Editing a minibinder against a HIT domain-containing protein

Target, a HIT domain-containing protein from Hyphomicrobiales, possibly one domain of it: MKTEGCAHCAGLNEDRLFEGPDLRVVLVHDTGFDGWCRVIWNDHVSELTDLDQSRRRAVLDAVIAVETALRAELDPWKINIASLGTGAPHLHFHIIPRFEDDPTFPDPVWLEPRRPSTRRLPDGFKERIRRQLAAALGADAA

Starting binder, 74 residues: DKGLKYRVEQLDAEEIAVAFRRFKEQGNTKKLEIIIEVLEEFLNDPAYAGNYSLYNQLFKEYKEYKKEKAAASQ

Structure prediction before any mutation:
């Protein structure tokens, strides 16, 4: 189910780390928070409780796989996980590595920056995350 | 950055706010203008279902930023 005018339905110009039949993982750019990912349900569904049990498990397994990969790659102070959607009521999760020197720590990422962003993703980061997510979420890994 | 507009069009409201405030902190007026252009396009699209309150706040922050820039160049 797709909704006209929804960017997550359109899915254009996404830097995808994983593409599955029901969901995808996207790397977010330009925020100053390196490693910020989305898990996006492909169809336009508003709430987790609009999904049946097996689909709810699938999206949460994807969230867990992303957190696991980000922790292995970046060793953050913490991972923030949020499903908000007041700007886009299409079901998605933000998975955001947090560091003590990130722009807003300890505040939520959307508050006023206290400091400039200084992190850069390691060389080969996307290739390694793609491999880890394919192993965790691919047809053989399900 | 010729790809920035297309990338911003794919950001949700929280991500747009974060990107906007990063570029404001950097003093990068050109990137702020790209975000403002995208937000104006969203608000002019009758099919758009978004967070108007947050976007109005960003427009307000942009106006303040531009006032500070104008004052600094005098």
């Amino acid at each position: 189910m797709k909704t006209e005018g929804c960017a997550h339905c359109a899915g254009l110009n996404e830097d995808r780390l994983f593409e599955g039949p029901d969901l995808r993982v996207v790397l977010v750019h330009d925020t100053g928070f390196d490693g910020w990912c989305r898990v996006i349900w492909n169809d336009h569904v508003s709430e987790l409780t609009d999904l049946d049990q097996s689909r709810r498990r699938a999206v949460l397994d994807a969230v867990i796989a992303v957190e696991t990969a980000l922790r292995a790659e970046l060793d953050p102070w913490k991972i923030n996980i949020a499903s908000l959607g007041t700007g886009a009521p299409h079901l998605h999760f933000h998975i955001i590595p947090r560091f003590e020197d990130d722009p807003t720590f300890p505040d939520p990422v959307w508050l006023e920056p206290r400091r400039p962003s200084t992190r850069r993703l390691p060389d080969g980061f996307k290739e390694r995350i793609r491999r880890q997510l394919a192993a965790a979420l691919g047809a053989d890994a399900a | 950055d010729k790809g920035l507009k297309y990338r911003v069009e794919q950001l949700d409201a929280e991500e747009i706010a974060v990107a906007f405030r990063r570029f404001k902190e950097q003093g990068n007026t050109k990137k702020l203008e790209i975000i403002i252009e995208v937000l104006e396009e969203f608000l002019n699209d009758p099919a758009y279902a978004g967070n108007y309150s947050l976007y109005n706040q960003l427009f307000k922050e942009y106006k303040e930023y531009k006032k500070e820039k104008a004052a600094a160049s005098q």

The target site consisted mostly of loops, with Arg38, His92 and His94 contributed by strands and Ala7, His8 and Ala10 in a helical region. The loops offered polar groups such as Asn13 and Asp30, aromatic rings such as Trp36 and Trp110, and a proline- and arginine-rich stretch from Pro113 to Pro116.

All structures and outcomes here were computed, and none was confirmed by experiment. A script made each candidate by editing the baseline, meaning the best design so far. The first baseline was the starting binder, which could not be placed reliably on the target.

1. Ala13Pro + Glu15Asn sent computed binding down. Both positions lay in the binder's second helix. Proline can disturb a helix and asparagine removed a negative charge, but neither design had a dependable pose, so no contacts could explain the loss.

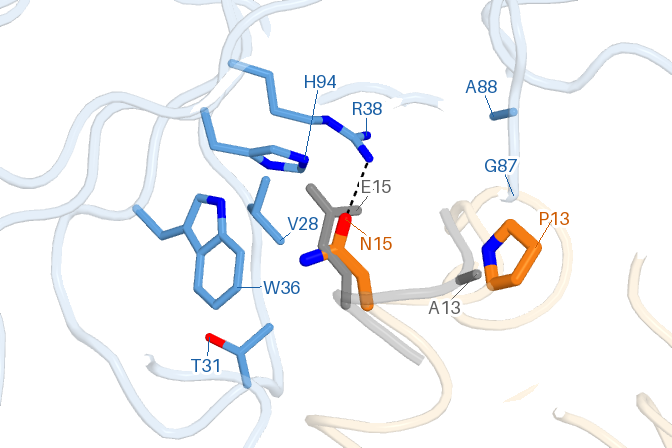
Ala13Pro + Glu15Asn, with old side chains in gray, new ones in orange, and target residues including Trp36, Arg38 and His94 in blue. These views use one predicted model apiece and draw its polar contacts as dashes; the text follows the consensus of the predictions, so the two can differ.

2. With Arg7Lys, computed binding went down. This edit in the first helix kept the positive charge while trading a broad guanidinium group for a compact amine. The binder's placement remained uncertain, leaving the cause open.

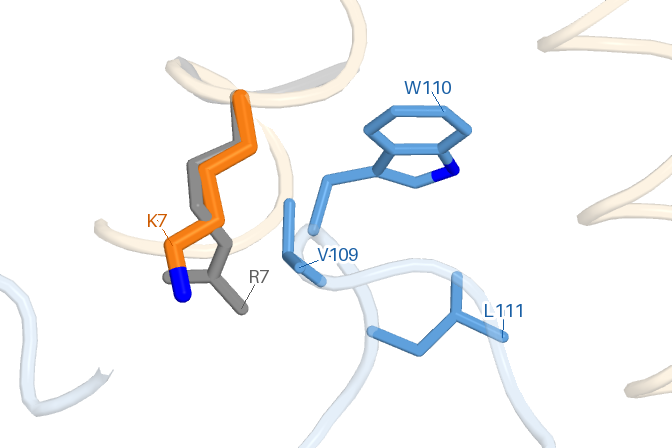
Arg7Lys, shown with target Val109, Trp110 and Leu111.

3. Glu14Val + Glu15Asp lowered computed binding. One acid in the second helix became a branched hydrocarbon, and its neighbor was shortened by a carbon. Both new residues generally favor helices less than glutamate does, though there was no trustworthy interface to interpret.

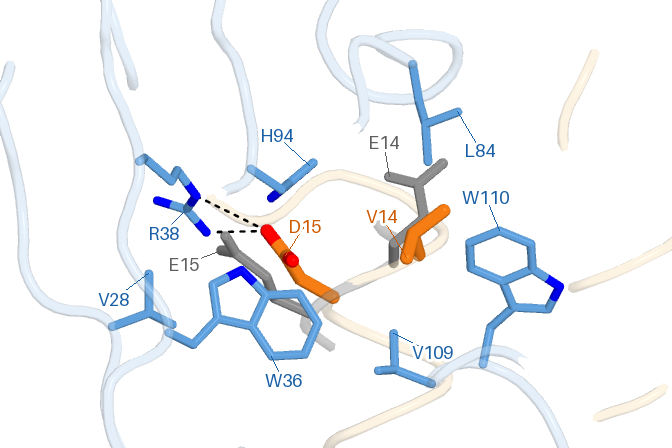
Glu14Val + Glu15Asp among target residues including Arg38, Leu84, His94 and Trp110.

4. For Leu11Gln + Glu14Ile, computed binding fell. A binder loop residue became polar, and position 14 again lost its acid. No reliable pose emerged to help separate the two effects, and the starting design remained the baseline.

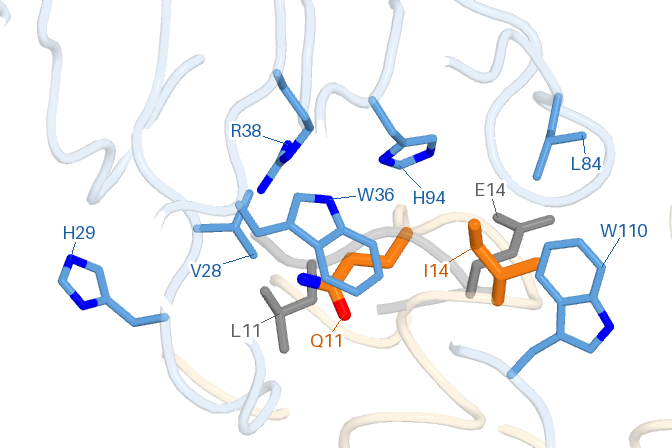
Leu11Gln + Glu14Ile with target residues including Val28, His29, Leu84 and Trp110.

5. Leu4Phe + Asn51Tyr raised computed binding, and a credible pose appeared. Phe4, in the first helix, lay against target Asp30, while Tyr51, in the fourth, only grazed target Ala7 and Gly87. The added aromatic surface may have helped settle the binder, although neither edit was tested alone. Both entered the baseline.

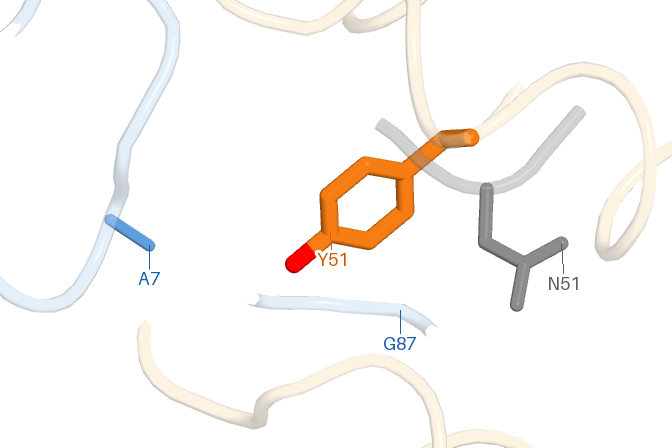
Asn51Tyr, shown with target Ala7 and Gly87.

6. Glu9Gln + Gln26Glu left computed binding about level. Position 9 in the first helix went from no lasting contact to brushing target Ala7, and position 26 stayed off the interface. Elsewhere, gains such as a hydrogen bond from binder Asp12 to target His94 came with losses such as binder Arg7's packing against target Asp30. These may have offset each other, and the baseline was kept.

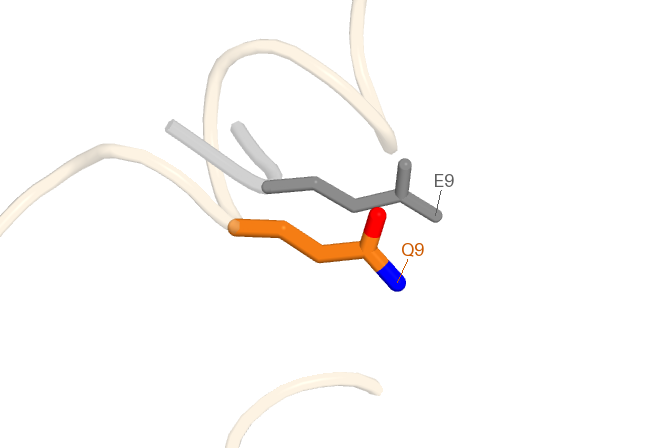
Glu9Gln, with no target residue near enough to draw.

7. After Phe23Tyr, computed binding was essentially unchanged. The phenylalanine in the second helix had made only glancing contact with target Asp30, whereas tyrosine formed a hydrogen bond to it. Such a bond may do little more than replace bonds to water. The edit was not carried forward.

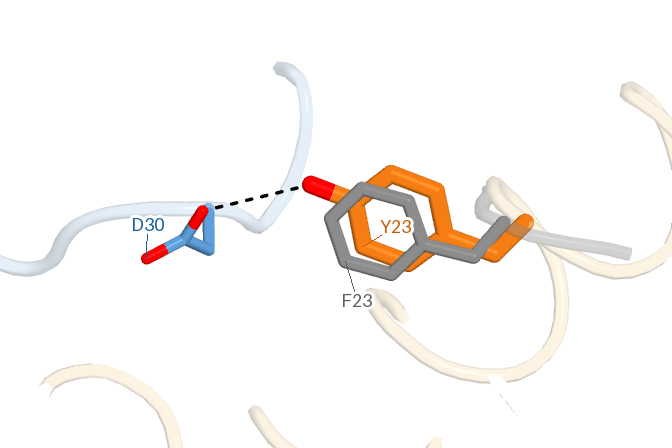
Phe23Tyr beside target Asp30.

8. With Arg22Asn + Gly50Phe, computed binding went up. Asn22 preserved the arginine's hydrogen bond to the backbone of target Asp30, but rested against target Thr31 in place of Asp30 and Gly32. In the fourth helix, Phe50 reached target Gly87, where glycine had made no consistent contact. A flat ring can fit well against a glycine's exposed backbone, but either edit could have supplied the gain. The pair joined the baseline.

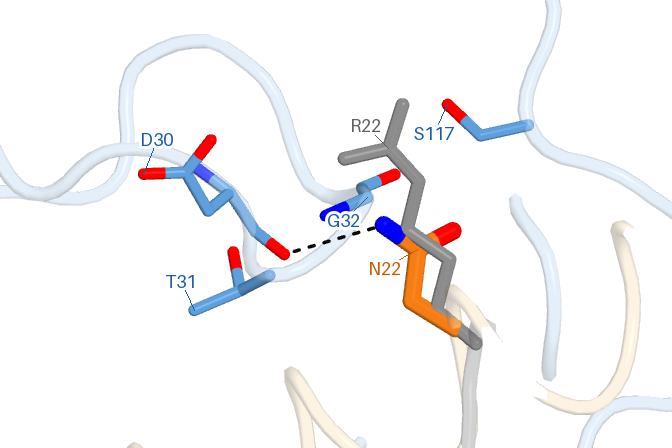
Arg22Asn with target Asp30, Thr31, Gly32 and Ser117.

9. Asp12Val + Glu25Phe drove computed binding far down, and the binder no longer had a reliable placement. Asp12, in the loop between the first two helices, had hydrogen-bonded to target His92, which a valine side chain cannot do. Glu25, in the second helix, had lain against target Pro113, Arg115 and Pro116. This candidate alone could not show which change mattered.

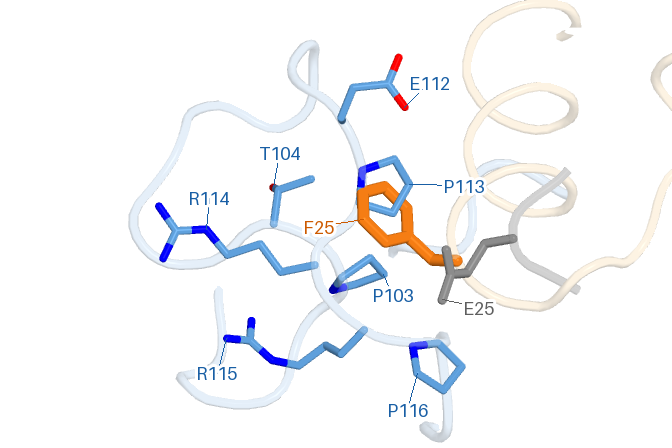
Glu25Phe with target residues including Pro113, Arg114, Arg115 and Pro116.

10. Glu15Gln + Val18Ala brought computed binding down sharply and left the pose uncertain. Glu15 had formed a salt bridge with target Arg38 while touching Val28, Trp36 and His94. Val18 had nestled among target Thr31, Phe33, Trp36 and Trp110. Neutralizing one side chain and shrinking the other plausibly cost both charge pairing and hydrophobic contact, in unknown proportions.

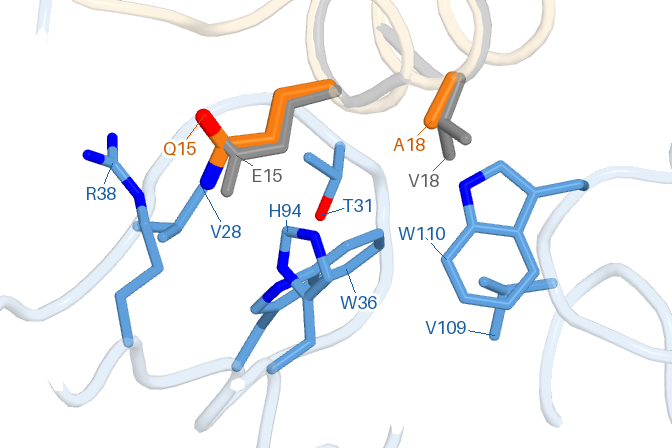
Glu15Gln + Val18Ala among target residues including Trp36, Arg38, His94 and Trp110.

11. Under Ala19Leu + Phe50Leu, computed binding fell steeply, with no dependable pose remaining. Ala19, in the second helix, had just skimmed target Asp30 and Thr31, and Phe50 had rested on target Gly87. Leucine might have crowded the first spot or been a poor substitute for the ring at the second.

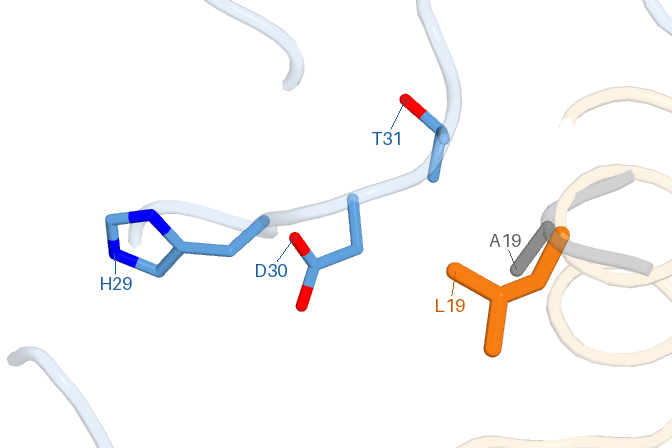
Ala19Leu beside target His29, Asp30 and Thr31.

12. Gln10Ser + Tyr51Asp moved computed binding up. Ser10, in the first helix, retained the backbone hydrogen bond to target Arg38 and added packing against target Asn13, which also gained a hydrogen bond from binder Glu9. Asp51 lightly touched target Thr86 and Gly87, whereas Tyr51 had by then no persistent contact. Some packing was lost, including that of binder Phe50 on Gly87. The smaller serine may have let the helix sit closer, but its effect was not isolated. Both edits were carried forward.

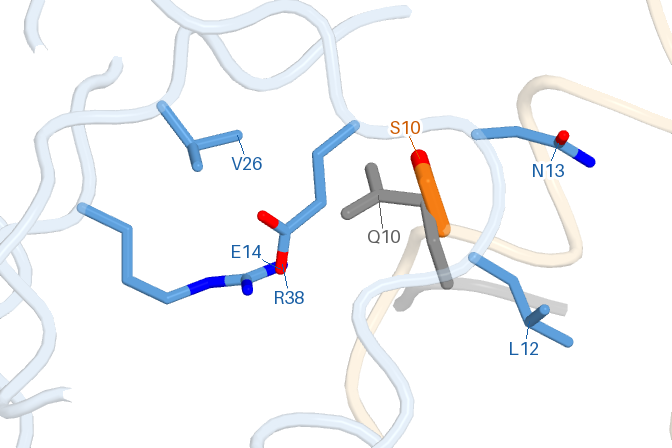
Gln10Ser with target residues including Leu12, Asn13 and Arg38.

13. Arg7Lys + Ala19Val produced a large drop in computed binding. Lys7 kept the salt bridge to target Asp30 and exchanged packing on target His29 for a hydrogen bond to its backbone. Val19 pressed against Asp30 more fully than alanine had. However, the pose shifted, separating binder Phe4 from Asp30 and binder Tyr6 from target Asn13. The new contacts apparently did not compensate.

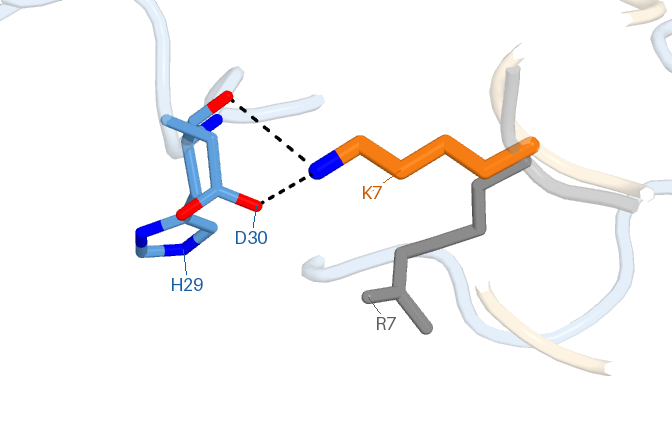
Arg7Lys beside target His29 and Asp30.

14. With Arg7Ile + Ala19Tyr, computed binding went down. Ile7 gave up both the contact with target His29 and the salt bridge to target Asp30. Tyr19 hydrogen-bonded to the His29 backbone and lay against target Asp30 and Thr31, but the binder moved again and lost the same Phe4 and Tyr6 contacts. The decline was smaller than for the pairs containing Val19 or Leu19, so bulk at position 19 alone could not explain the series.

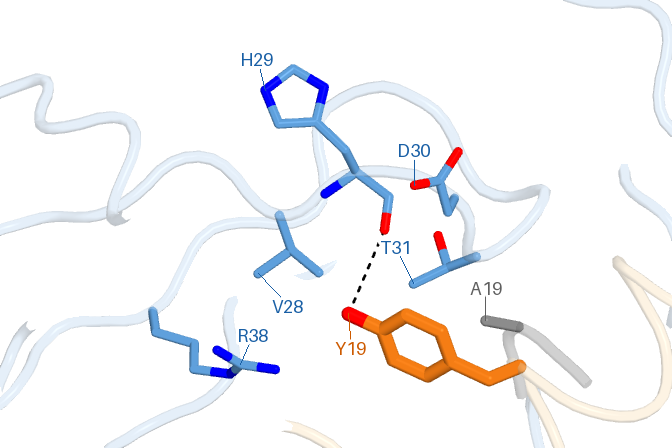
Ala19Tyr with target residues including His29, Asp30 and Thr31.

15. Asp12Ser + Arg21Lys took computed binding far down, and the pose became unreliable. Asp12 had hydrogen-bonded to target His8 and His92. Arg21, in the second helix, had bonded to the backbone of target Trp110 and leaned on target Pro113. The shorter replacements may have failed to reach these partners. Both candidates lacking Asp12 had now lost heavily, although each carried a second edit.

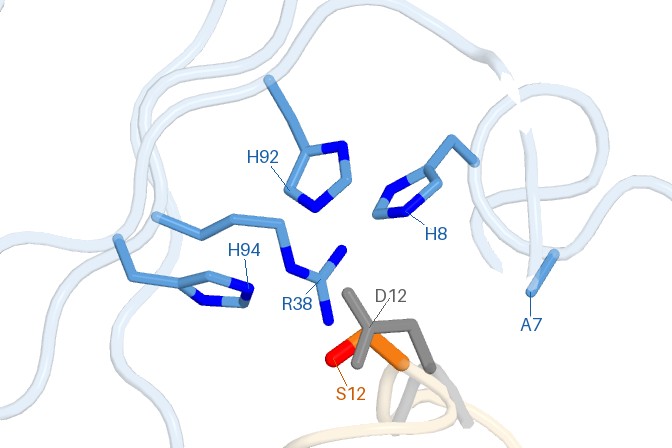
Asp12Ser with target Ala7, His8, Arg38, His92 and His94.

16. Glu25Phe on its own sent computed binding up. Glutamate had touched only target Pro113 in this baseline, while phenylalanine spread across Pro113, Arg114, Arg115 and Pro116. Proline rings and the hydrocarbon portions of arginines probably suited the aromatic ring. The gain came despite a lost salt bridge between binder Lys24 and target Glu112 and a lost hydrogen bond from binder Asn22 to target Asp30. Phe25 entered the baseline, and suspicion for candidate 9 shifted toward Asp12Val, though the baseline had changed in between.

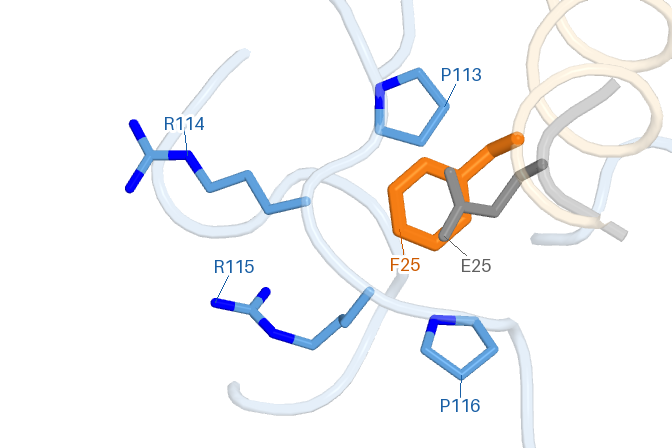
Glu25Phe beside target Pro113, Arg114, Arg115 and Pro116.

17. Asn22Thr made little difference to computed binding. Both residues hydrogen-bonded to the backbone of target Thr31, and threonine packed against that residue in place of target Pro103 and Pro113. Either small polar side chain seemed adequate, and the baseline kept asparagine.

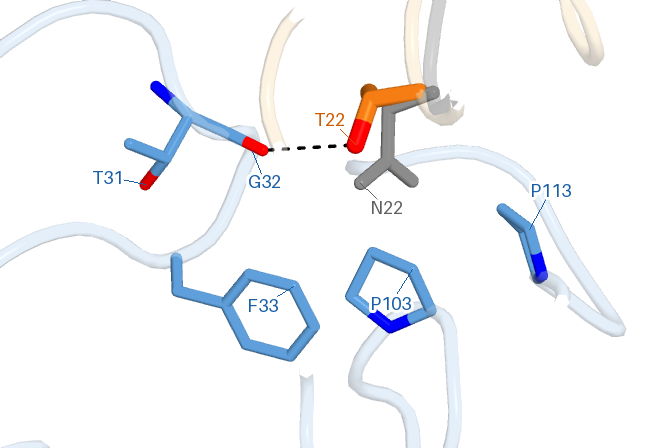
Asn22Thr with target residues including Thr31, Pro103 and Pro113.

18. Phe25Leu + Ala47Leu lowered computed binding. Leu25 still met target Pro113, Arg115 and Pro116 but lost Arg114, while the salt bridge from binder Lys24 to target Glu112 returned. Position 47, in a binder loop, kept its backbone-to-backbone hydrogen bond with target Cys6. Reduced packing at position 25 was a plausible cause, though Leu47 could also have contributed. Neither edit was kept.

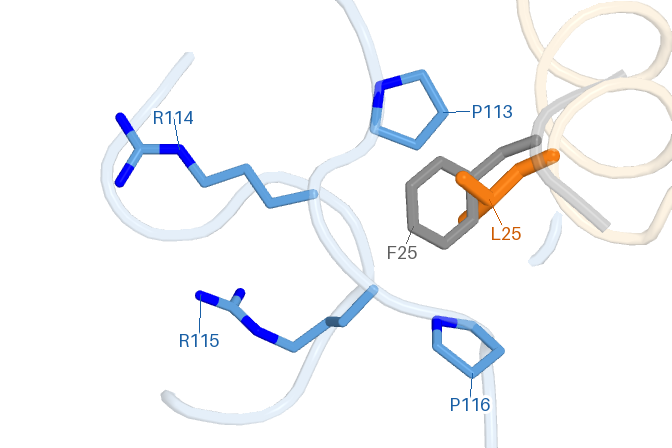
Phe25Leu beside target Pro113, Arg114, Arg115 and Pro116.

The best design overall was candidate 16, with computed binding far above the start and a confidently predicted interface. It carried Leu4Phe + Gln10Ser + Arg22Asn + Glu25Phe + Gly50Phe + Asn51Asp, the last reached by way of tyrosine.

Final sequence: DKGFKYRVESLDAEEIAVAFRNFKFQGNTKKLEIIIEVLEEFLNDPAYAFDYSLYNQLFKEYKEYKKEKAAASQ

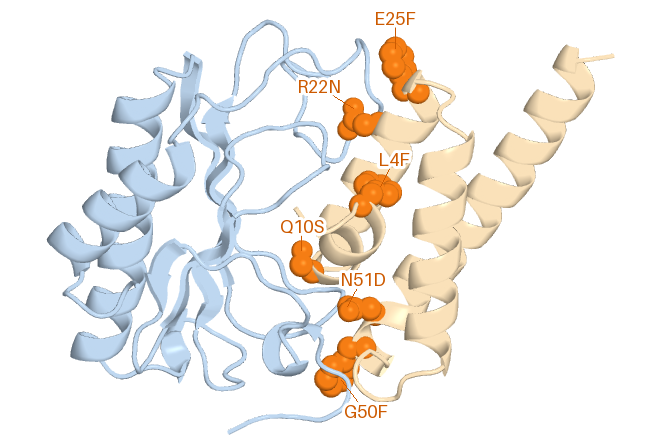
The final complex, with the target in pale blue, the binder in pale orange, and side chains that differ from the start as orange spheres.

At the center of the interface, the predictions favored keeping three binder acids. In the final complex, Asp12 and Glu15 formed salt bridges with target Arg38, and Glu14 hydrogen-bonded to target His92 and His94. Nearby, binder Val18 supplied a hydrophobic side chain for target Phe33, Trp36, Val109 and Trp110. Every candidate that altered one of these four positions lost computed binding, although all were double edits.

Around that center, the predictions favored an aromatic ring at binder position 25 against the target's Pro113 to Pro116 stretch, the only gain traced to a single edit. Two more rings arrived in favorable pairs: Phe4 on target Asp30, and Phe50, finally seated against target Thr3, Gly5, Cys6, Ala88 and Pro89. Backbone hydrogen bonds also tied binder positions 46, 47, 49 and 50 to target Gly5 or Cys6. The preferred design had arginine at position 7 opposite Asp30, a small serine at 10, and a small polar residue at 22.

The predictions argued against removing the central acids, trimming Val18 or replacing Arg7, and more tentatively against enlarging Ala19. An added hydrogen bond, as at position 23, was not by itself enough to raise computed binding.